The target is Polymerase beta nucleotidyltransferase domain-containing protein.

Target sequence: MPDISQVFETSIRKVKAAVLQTFEDDDVKIVLFGSRARGNAHCTSDIDIGILPQDSCDRKKITALRADLEEMNIPYTVDLVDLSTVSGDFRQKVLDEGEVWKDSISCK

Starting minibinder: SRRRERRQLERLKRQFRVQLRWLRDQVDRGMEVDEAVHLFRSIFELLKDEIRSLSNIREFFEFLRDAIREMPPELRRRLEEVEREFERLLAQ

Structure prediction before any mutation:
């Protein structure tokens, strides 16, 4: 019988792969945040992902990724947040509490 | 407050809407109906305390019945049984 924890693990793996592939060549920091960053206590929670570009980043990539994630066949809502557009306090909280999926490229 | 209660209800509706759509898609792709029913039941168990705490619990179950009616016939009948079971348990 399928286990709901296995469904979540498969779903989060698909999301992570798509996000990392989209920004593979970009200088961005990517974090999982929200209730899921504190541990996997609830399999039904939304998946919250913060993206913080270090240099100029094609904002069309974020829009395209949102569309791709919406078409992904998973039982969760995924929220992508452009951390360059949020308050400094919220951005710092996300960066402090989040699980890092990709760190920025230390160049320039 | 009434605003907080409305937000809680709408969040639960959205969660179940997404999960029902996913279950339908999985069955369309070959998942056994028994497996889909098991997953639906598991979702209810995880959320039952939040559902029990709703002030507008009738509205939640009305939404859920309507959403289940859109499922393919075999899945629909099985999910209706689960919905009735949890409604009796939680909406006393």
């Amino acid at each position: 019988m399928p286990d709901i924890s296995q469904v979540f693990e498969t779903s989060i793996r698909k999301v992570k792969a798509a996000v990392l592939q989209t920004f593979e060549d970009d200088d961005v920091k990517i974090v999982l945040f929200g209730s899921r960053a504190r541990g996997n206590a609830h399999c039904t929670s939304d998946i919250d992902i913060g993206i913080l570009p270090q240099d100029s980043c094609d904002r069309k990539k974020i829009t395209a990724l949102r569309a791709d994630l919406e078409e992904m066949n998973i039982p969760y809502t995924v929220d992508l947040v452009d951390l360059s557009t949020v308050s400094g306090d919220f951005r710092q909280k996300v960066l402090d509490e989040g699980e890092v999926w990709k760190d920025s490229i230390s160049c320039k | 407050s009434r605003r907080r209660e409305r937000r809680q209800l709408e969040r639960l509706k959205r969660q179940f809407r997404v999960q029902l759509r996913w279950l339908r898609d999985q069955v369309d792709r070959g998942m056994e109906v028994d497996e889909a029913v098991h997953l639906f039941r598991s979702i209810f168990e995880l959320l039952k305390d939040e559902i029990r705490s709703l002030s507008n619990i009738r509205e939640f179950f009305e939404f859920l019945r309507d959403a289940i009616r859109e499922m393919p016939p075999e899945l629909r009948r099985r999910l209706e049984e689960v919905e009735r079971e949890f409604e009796r348990l939680l909406a006393q």

All structures, and all verdicts on whether binding rises, falls or holds, are computed rather than measured.

## Trial 1

After the binder substitutions Trp22 to Leu and Leu47 to Val, is binding predicted to be more or less avid? Far less avid than for the starting design, which remains the reference (the best so far). Trp22, on helix 1, rests against target Val7, Asn73, Ile74 and Pro75, while Leu47, on helix 2, only grazes target Thr44. The variant cannot be placed reliably. Losing the broad ring is the likelier cause, though neither substitution is isolated.

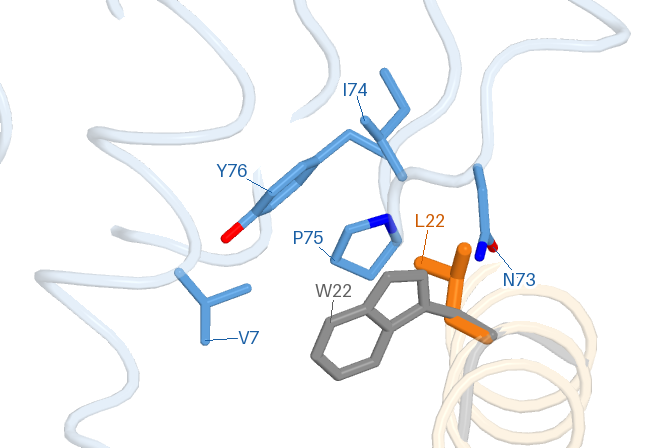
Trp22 to Leu is overlaid on the reference pose, with the old side chain gray, the new one orange, and target Val7, Asn73, Ile74, Pro75 and Tyr76 blue. In every panel, a dashed line is a polar contact in that particular model; the description keeps to bonds found in a majority of the models.

## Trial 2

What affinity change is expected for Arg21 to Tyr with Ile43 to Ser? A decrease. Arg21, on helix 1, has no lasting target contact, whereas Ile43, on helix 2, meets target Ile4 and Thr44. Small, polar serine may give up useful packing, but the variant's pose is uncertain and either substitution could contribute.

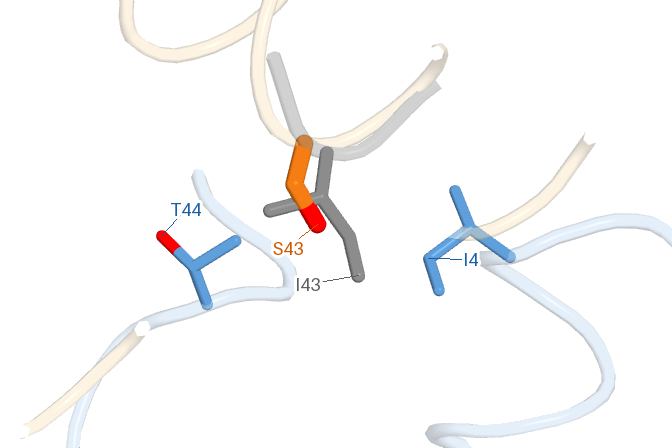
Ile43 to Ser is overlaid on the reference pose beside target Ile4 and Thr44.

## Trial 3

Relative to the reference, would Gln19 to Leu with Trp22 to Ile be expected to raise or lower binding? Lower it, most likely. Both original helix 1 residues touch target Pro75, and no dependable pose emerges without them. Hydrophobicity alone may not replace tryptophan's flat surface, although Leu19 clouds that inference.

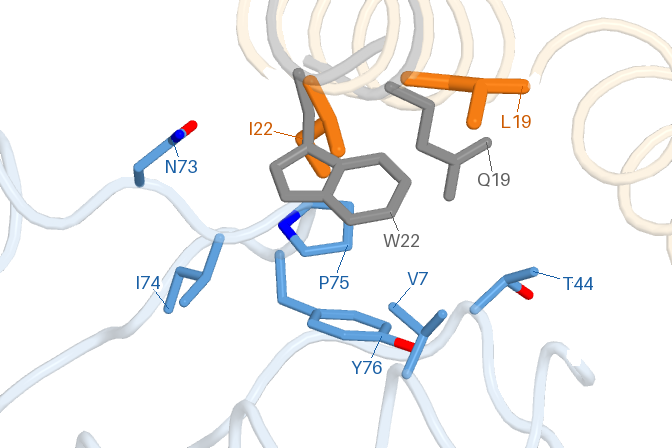
Gln19 to Leu and Trp22 to Ile are overlaid on the reference pose near target Val7, Asn73 and Pro75.

## Trial 4

Should Asp25 to Ile be avoided? Not necessarily; it is predicted to be neutral, and is not kept. On helix 1, isoleucine settles against target Asn73, which aspartate only brushed, while binder Glu35 loses target Pro2. The gain and loss may cancel.

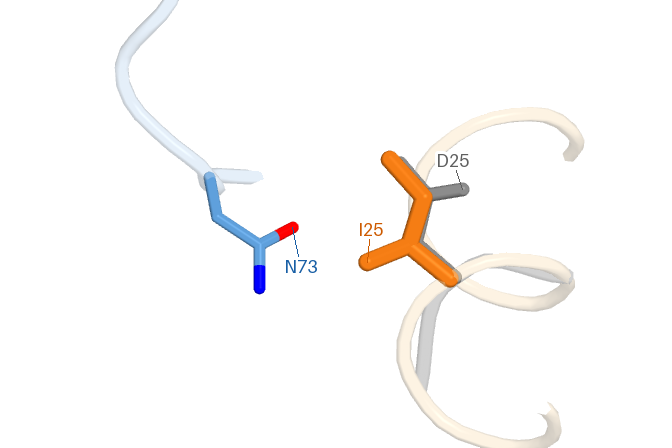
Asp25 to Ile is shown beside target Asn73.

## Trial 5

Is the Gln26 to Ile variant predicted to bind worse? No, about equally, so the reference stands. Both side chains scarcely reach target Asn73 from helix 1, which suggests that a nonpolar group has little to bury here.

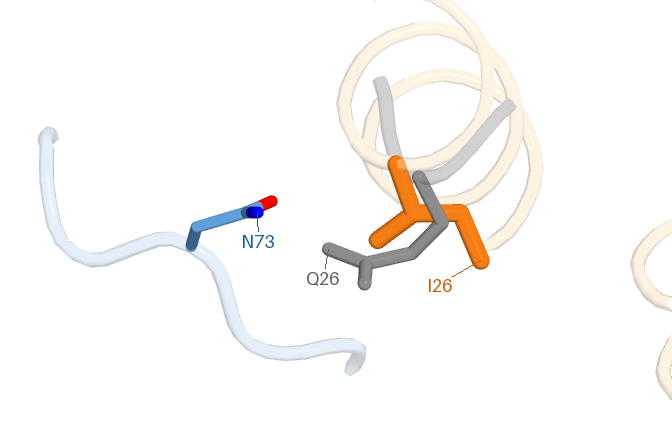
Gln26 to Ile is shown beside target Asn73.

## Trial 6

Is predicted binding gained or reduced with Gln19 to Arg? Gained, and this variant becomes the reference. Glutamine simply leans on target Pro75, whereas arginine lies against target Thr44 and Pro75 and hydrogen-bonds to both backbones. Its length and multiple donors plausibly suit bridging the two loops. Meanwhile, binder Gln15 gains a hydrogen bond to target Asp46, and binder Arg14 loses one to target Thr77.

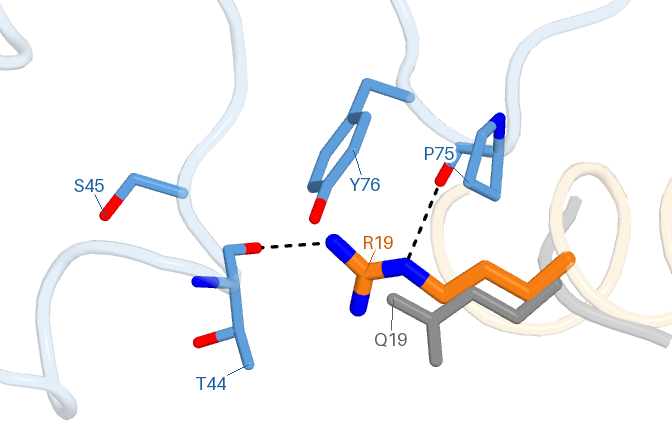
Gln19 to Arg is shown with target Thr44, Ser45, Pro75 and Tyr76.

## Trial 7

After Trp22 to Met, does the modelled binder hold the target more or less avidly? Far less avidly, it seems. Tryptophan spans target Val7, Asn73, Ile74 and Pro75, and the methionine variant finds no convincing pose. This lone substitution isolates position 22, suggesting that a slim, flexible chain cannot stand in for the large, rigid ring.

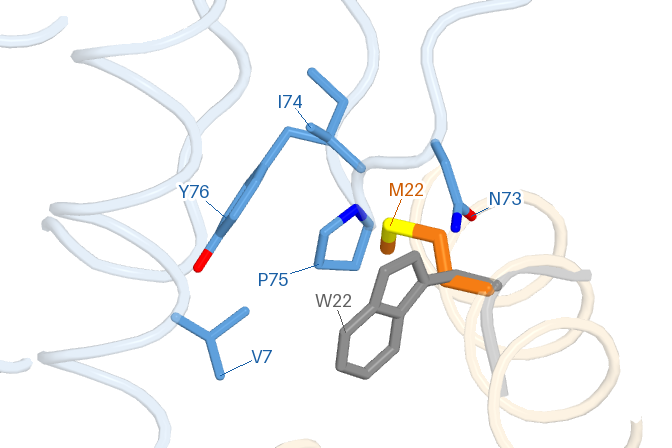
Trp22 to Met is overlaid on the reference pose near target Val7, Asn73, Ile74 and Pro75.

## Trial 8

What is the expected affinity change for Arg14 to Ser with Glu35 to Phe? A decrease. On helix 1, Arg14 contacts target Thr77 and forms a salt bridge with target Asp79; serine merely skims that threonine. On helix 2, Phe35 touches target Met1 and Pro2, where glutamate met only the former. The lost charge pair may matter, but so may the new ring.

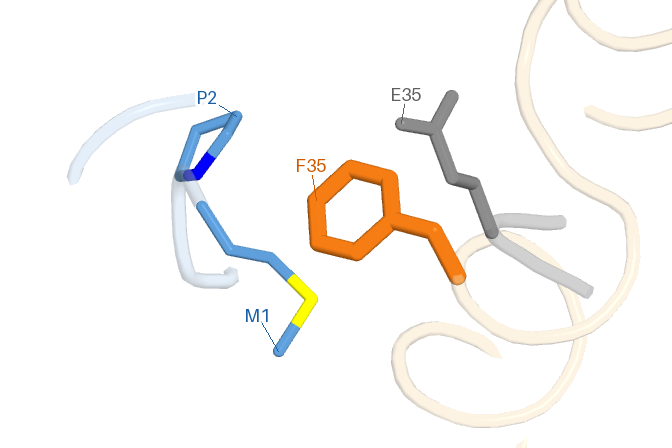
Glu35 to Phe is shown with target Met1 and Pro2.

## Trial 9

Would Glu35 to Phe alone be expected to raise or lower binding? Lower it, most likely, even with Arg14 intact. The ring again adds target Pro2, but binder His38 loses target Met1 and binder Ile43 loses target Ile4. A bulky hydrophobic group here may unsettle helix 2.

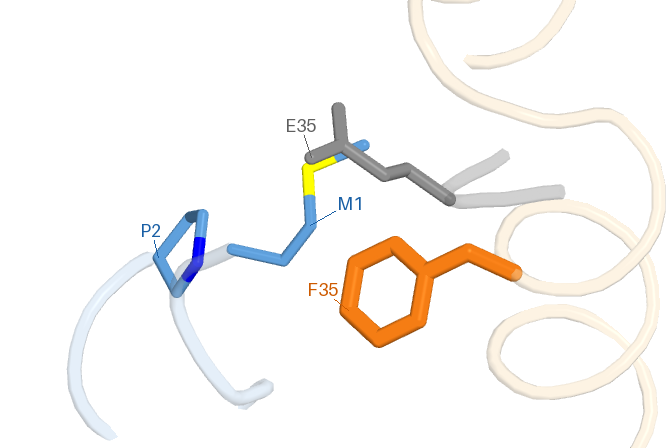
Glu35 to Phe, made singly, is shown with target Met1 and Pro2.

## Trial 10

Should Arg19 to Gln with Leu47 to Gln be avoided? Not necessarily; the pair is computed to be neutral, and the reference keeps Arg19. Gln19 retains target Pro75 but lacks arginine's backbone hydrogen bonds. Gln47 touches target Thr44 as leucine did, and binder Ser42 picks up target Ile4. Given trial 6, Gln47 may offset the reversion, though it is not tested alone.

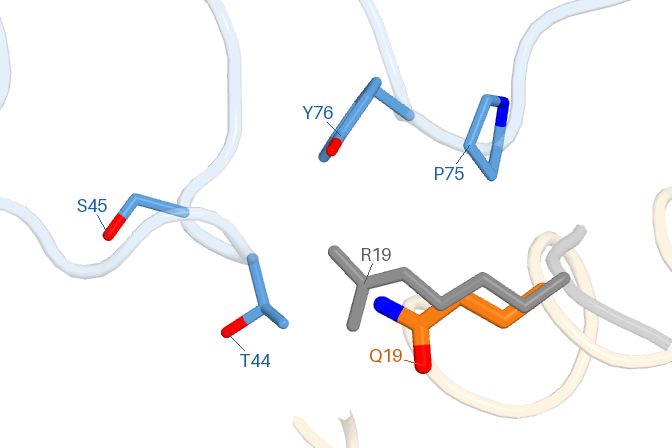
Arg19 to Gln is shown with target Thr44, Ser45, Pro75 and Tyr76.

## Trial 11

Is the Ser42 to Phe variant expected to bind worse? Yes, worse. This helix 2 serine has no steady partner, while phenylalanine reaches target Ile4 and Cys43. Binder Arg21 and Leu46 also gain contacts, but binder Gln15, Trp22 and Ile43 lose target Asp46, Asn73 and Ile4, respectively. The added bulk may trade valuable interactions for poorer ones.

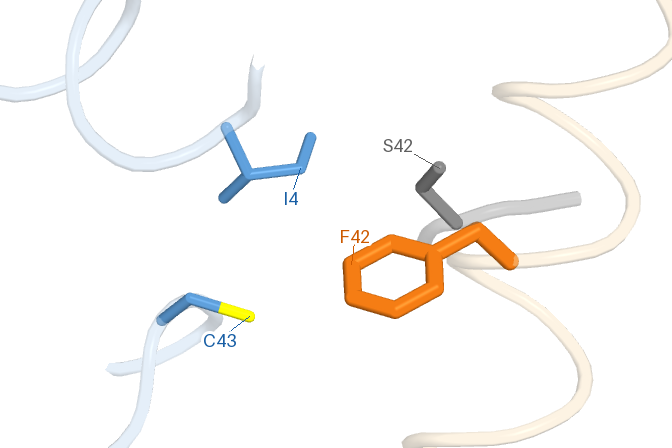
Ser42 to Phe is shown with target Ile4 and Cys43.

## Trial 12

Is computed binding gained or reduced with Asp25 to Asn and Glu35 to Asp? Gained, and both enter the reference. Where Asp25 hardly reached target Asn73, Asn25 nestles against it and forms a hydrogen bond, and binder Gln26 bonds to it too. The shorter Asp35 shifts from target Met1 to Pro2. An amide can both donate and accept hydrogen bonds, which may explain the contrast with Ile25, but neither substitution can be credited separately.

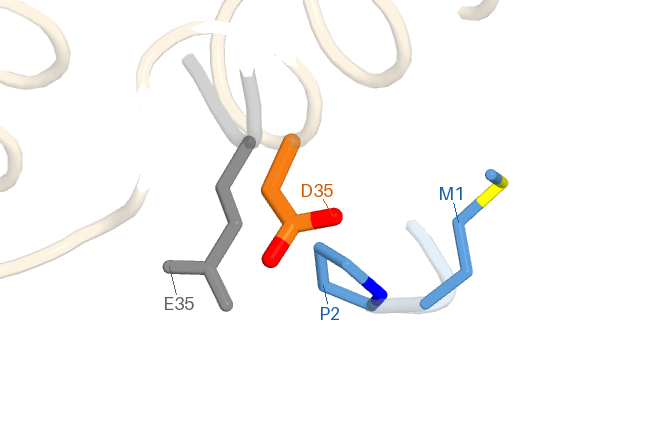
Glu35 to Asp is shown with target Met1 and Pro2.

## Trial 13

After Gln15 to Thr, is modelled binding more or less avid? Less avid, it seems. From helix 1, glutamine hydrogen-bonds to target Asp46, which threonine only grazes, probably because it is too short. Binder Ile43 also loses target Ile4, although binder Arg19 gains target Tyr76.

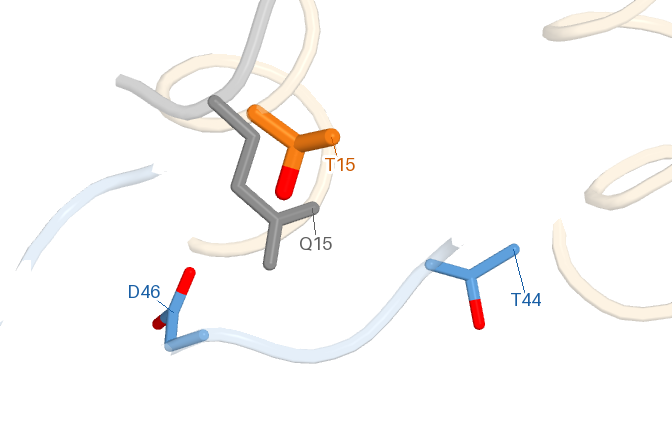
Gln15 to Thr is shown with target Thr44 and Asp46.

## Trial 14

What affinity change is expected for Arg19 to Phe? A decrease. The ring lies against target Ile4 and Pro75 but cannot reproduce arginine's hydrogen bonds to the target backbone. Binder Gln15 switches from target Asp46 to the Thr44 backbone, and binder Gln26 loses its bond to target Asn73. Disturbing this polar network seems to outweigh the new packing.

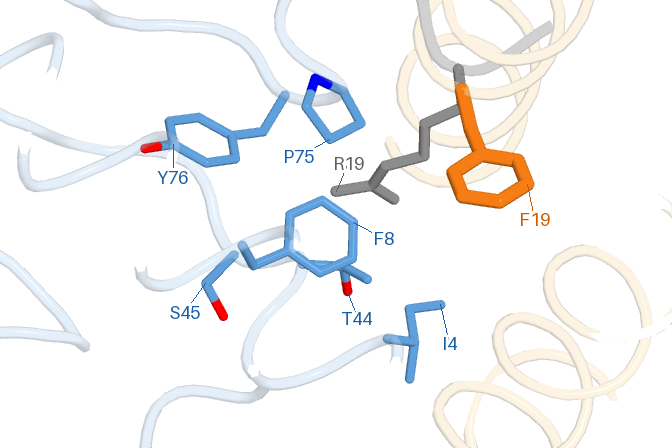
Arg19 to Phe is shown with target Ile4, Phe8, Thr44 and Pro75.

## Trial 15

Relative to the reference, would Gln15 to Tyr be expected to raise or lower binding? Lower it sharply, most likely. Tyrosine rests on target Thr44 instead of hydrogen-bonding to target Asp46, and binder Arg14 parts from target Thr77. As with threonine, the missing bond is a plausible cause, perhaps compounded here by bulk.

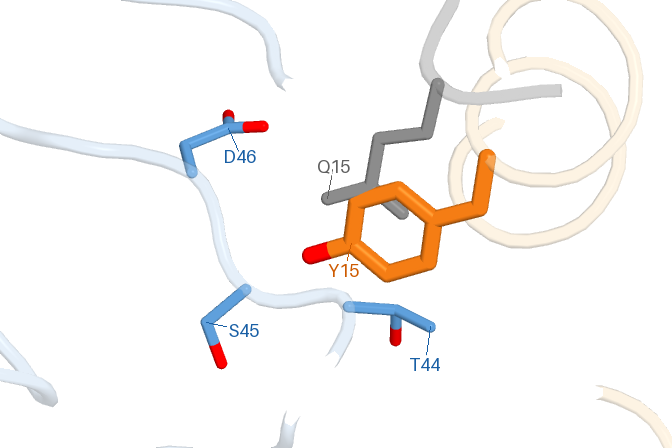
Gln15 to Tyr is shown with target Thr44, Ser45 and Asp46.

## Trial 16

Should His38 to Asp be avoided? Yes, predicted binding drops. This helix 2 position exchanges a ring for a short acidic group, yet both touch target Met1, so the contacts do not explain the result.

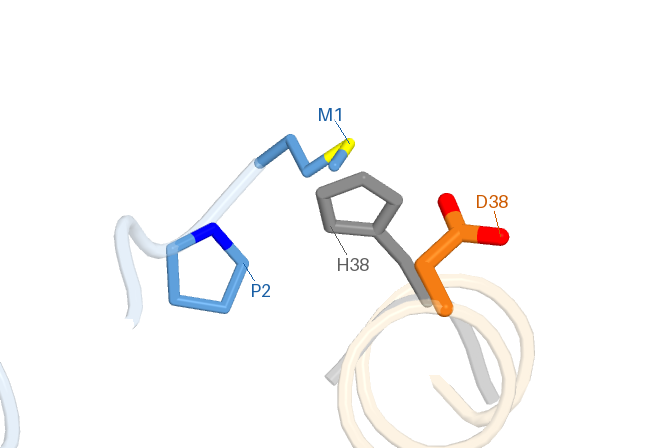
His38 to Asp is shown with target Met1 and Pro2.

## Trial 17

Is the Asp35 to Leu variant predicted to bind worse? Yes, worse. Leucine keeps aspartate's contact with target Pro2 and adds target Met1, while binder Leu39 loses that proline. New contacts from binder Arg11 and Arg19 do not rescue it. Together with Phe35, this suggests that hydrophobic groups here compete with their helix 2 neighbours.

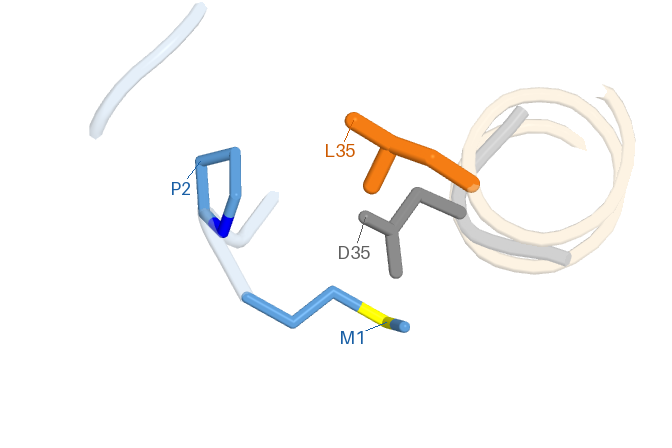
Asp35 to Leu is shown with target Met1 and Pro2.

## Trial 18

Is predicted binding gained or reduced with Ile43 to Phe? Gained by a wide margin, making this the reference. Isoleucine touches only target Ile4, whereas phenylalanine also reaches target Pro75 and Tyr76, probably filling a hydrophobic space between them. On helix 1, Arg14 and Arg19 gain salt bridges to target Glu70 and Asp46, respectively, and Arg11 meets target Thr44.

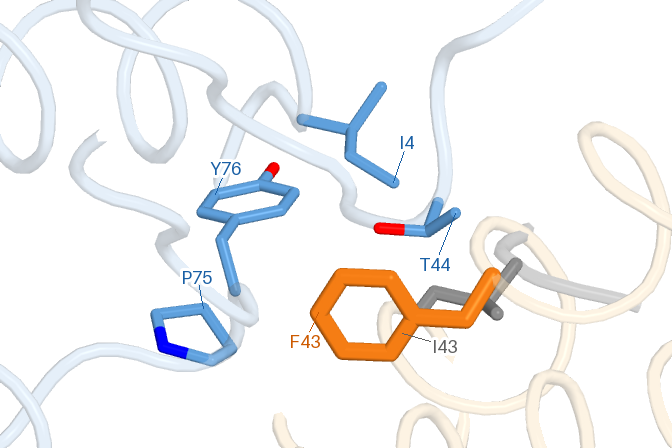
Ile43 to Phe is shown with target Ile4, Thr44, Pro75 and Tyr76.

## Trial 19

After Gln15 to Asn and Val18 to Leu, is computed binding more or less avid? Less avid, it seems. The shorter Asn15 hydrogen-bonds to target Thr77 instead of Asp46. Val18, on helix 1, covers target Pro75, Tyr76 and Thr77, but leucine keeps only the last. The salt bridges from binder Arg14 and Arg19 also disappear. Precise fit appears to matter, though either substitution could be responsible.

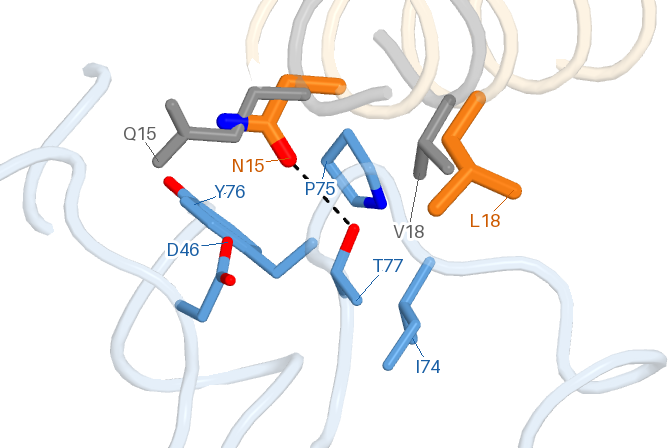
Gln15 to Asn and Val18 to Leu are shown with target Asp46, Pro75, Tyr76 and Thr77.

## What the predictions favor

The best design comes from trial 18 and is predicted to bind far better than the start. It carries Gln19 to Arg, Asp25 to Asn, Glu35 to Asp and Ile43 to Phe.

Final sequence: SRRRERRQLERLKRQFRVRLRWLRNQVDRGMEVDDAVHLFRSFFELLKDEIRSLSNIREFFEFLRDAIREMPPELRRRLEEVEREFERLLAQ

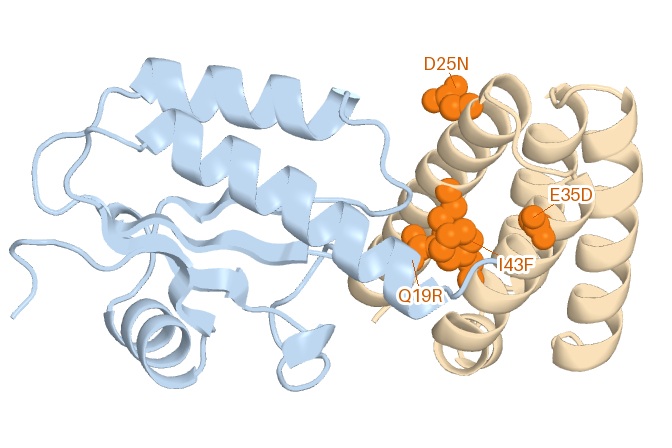
The final complex shows the target in pale blue and the binder in pale orange, with side chains that differ from the start as orange spheres.

The predictions favor a binder that surrounds target Pro75 with aromatic Trp22 and Phe43 and compact Val18, while Leu39 covers target Ile4 and Val7. Around this core they favor polar side chains with sufficient reach: Gln15 for target Asp46, Arg19 for that acid and the target backbone, and possibly amides at 25 and 26 for target Asn73.

They disfavor smaller nonaromatic residues at binder position 22, threonine or tyrosine at 15, phenylalanine at 19 or 42, and aspartate at 38. At 35, they favor keeping an acidic side chain and avoiding large hydrophobic ones, even when those touch more of the target.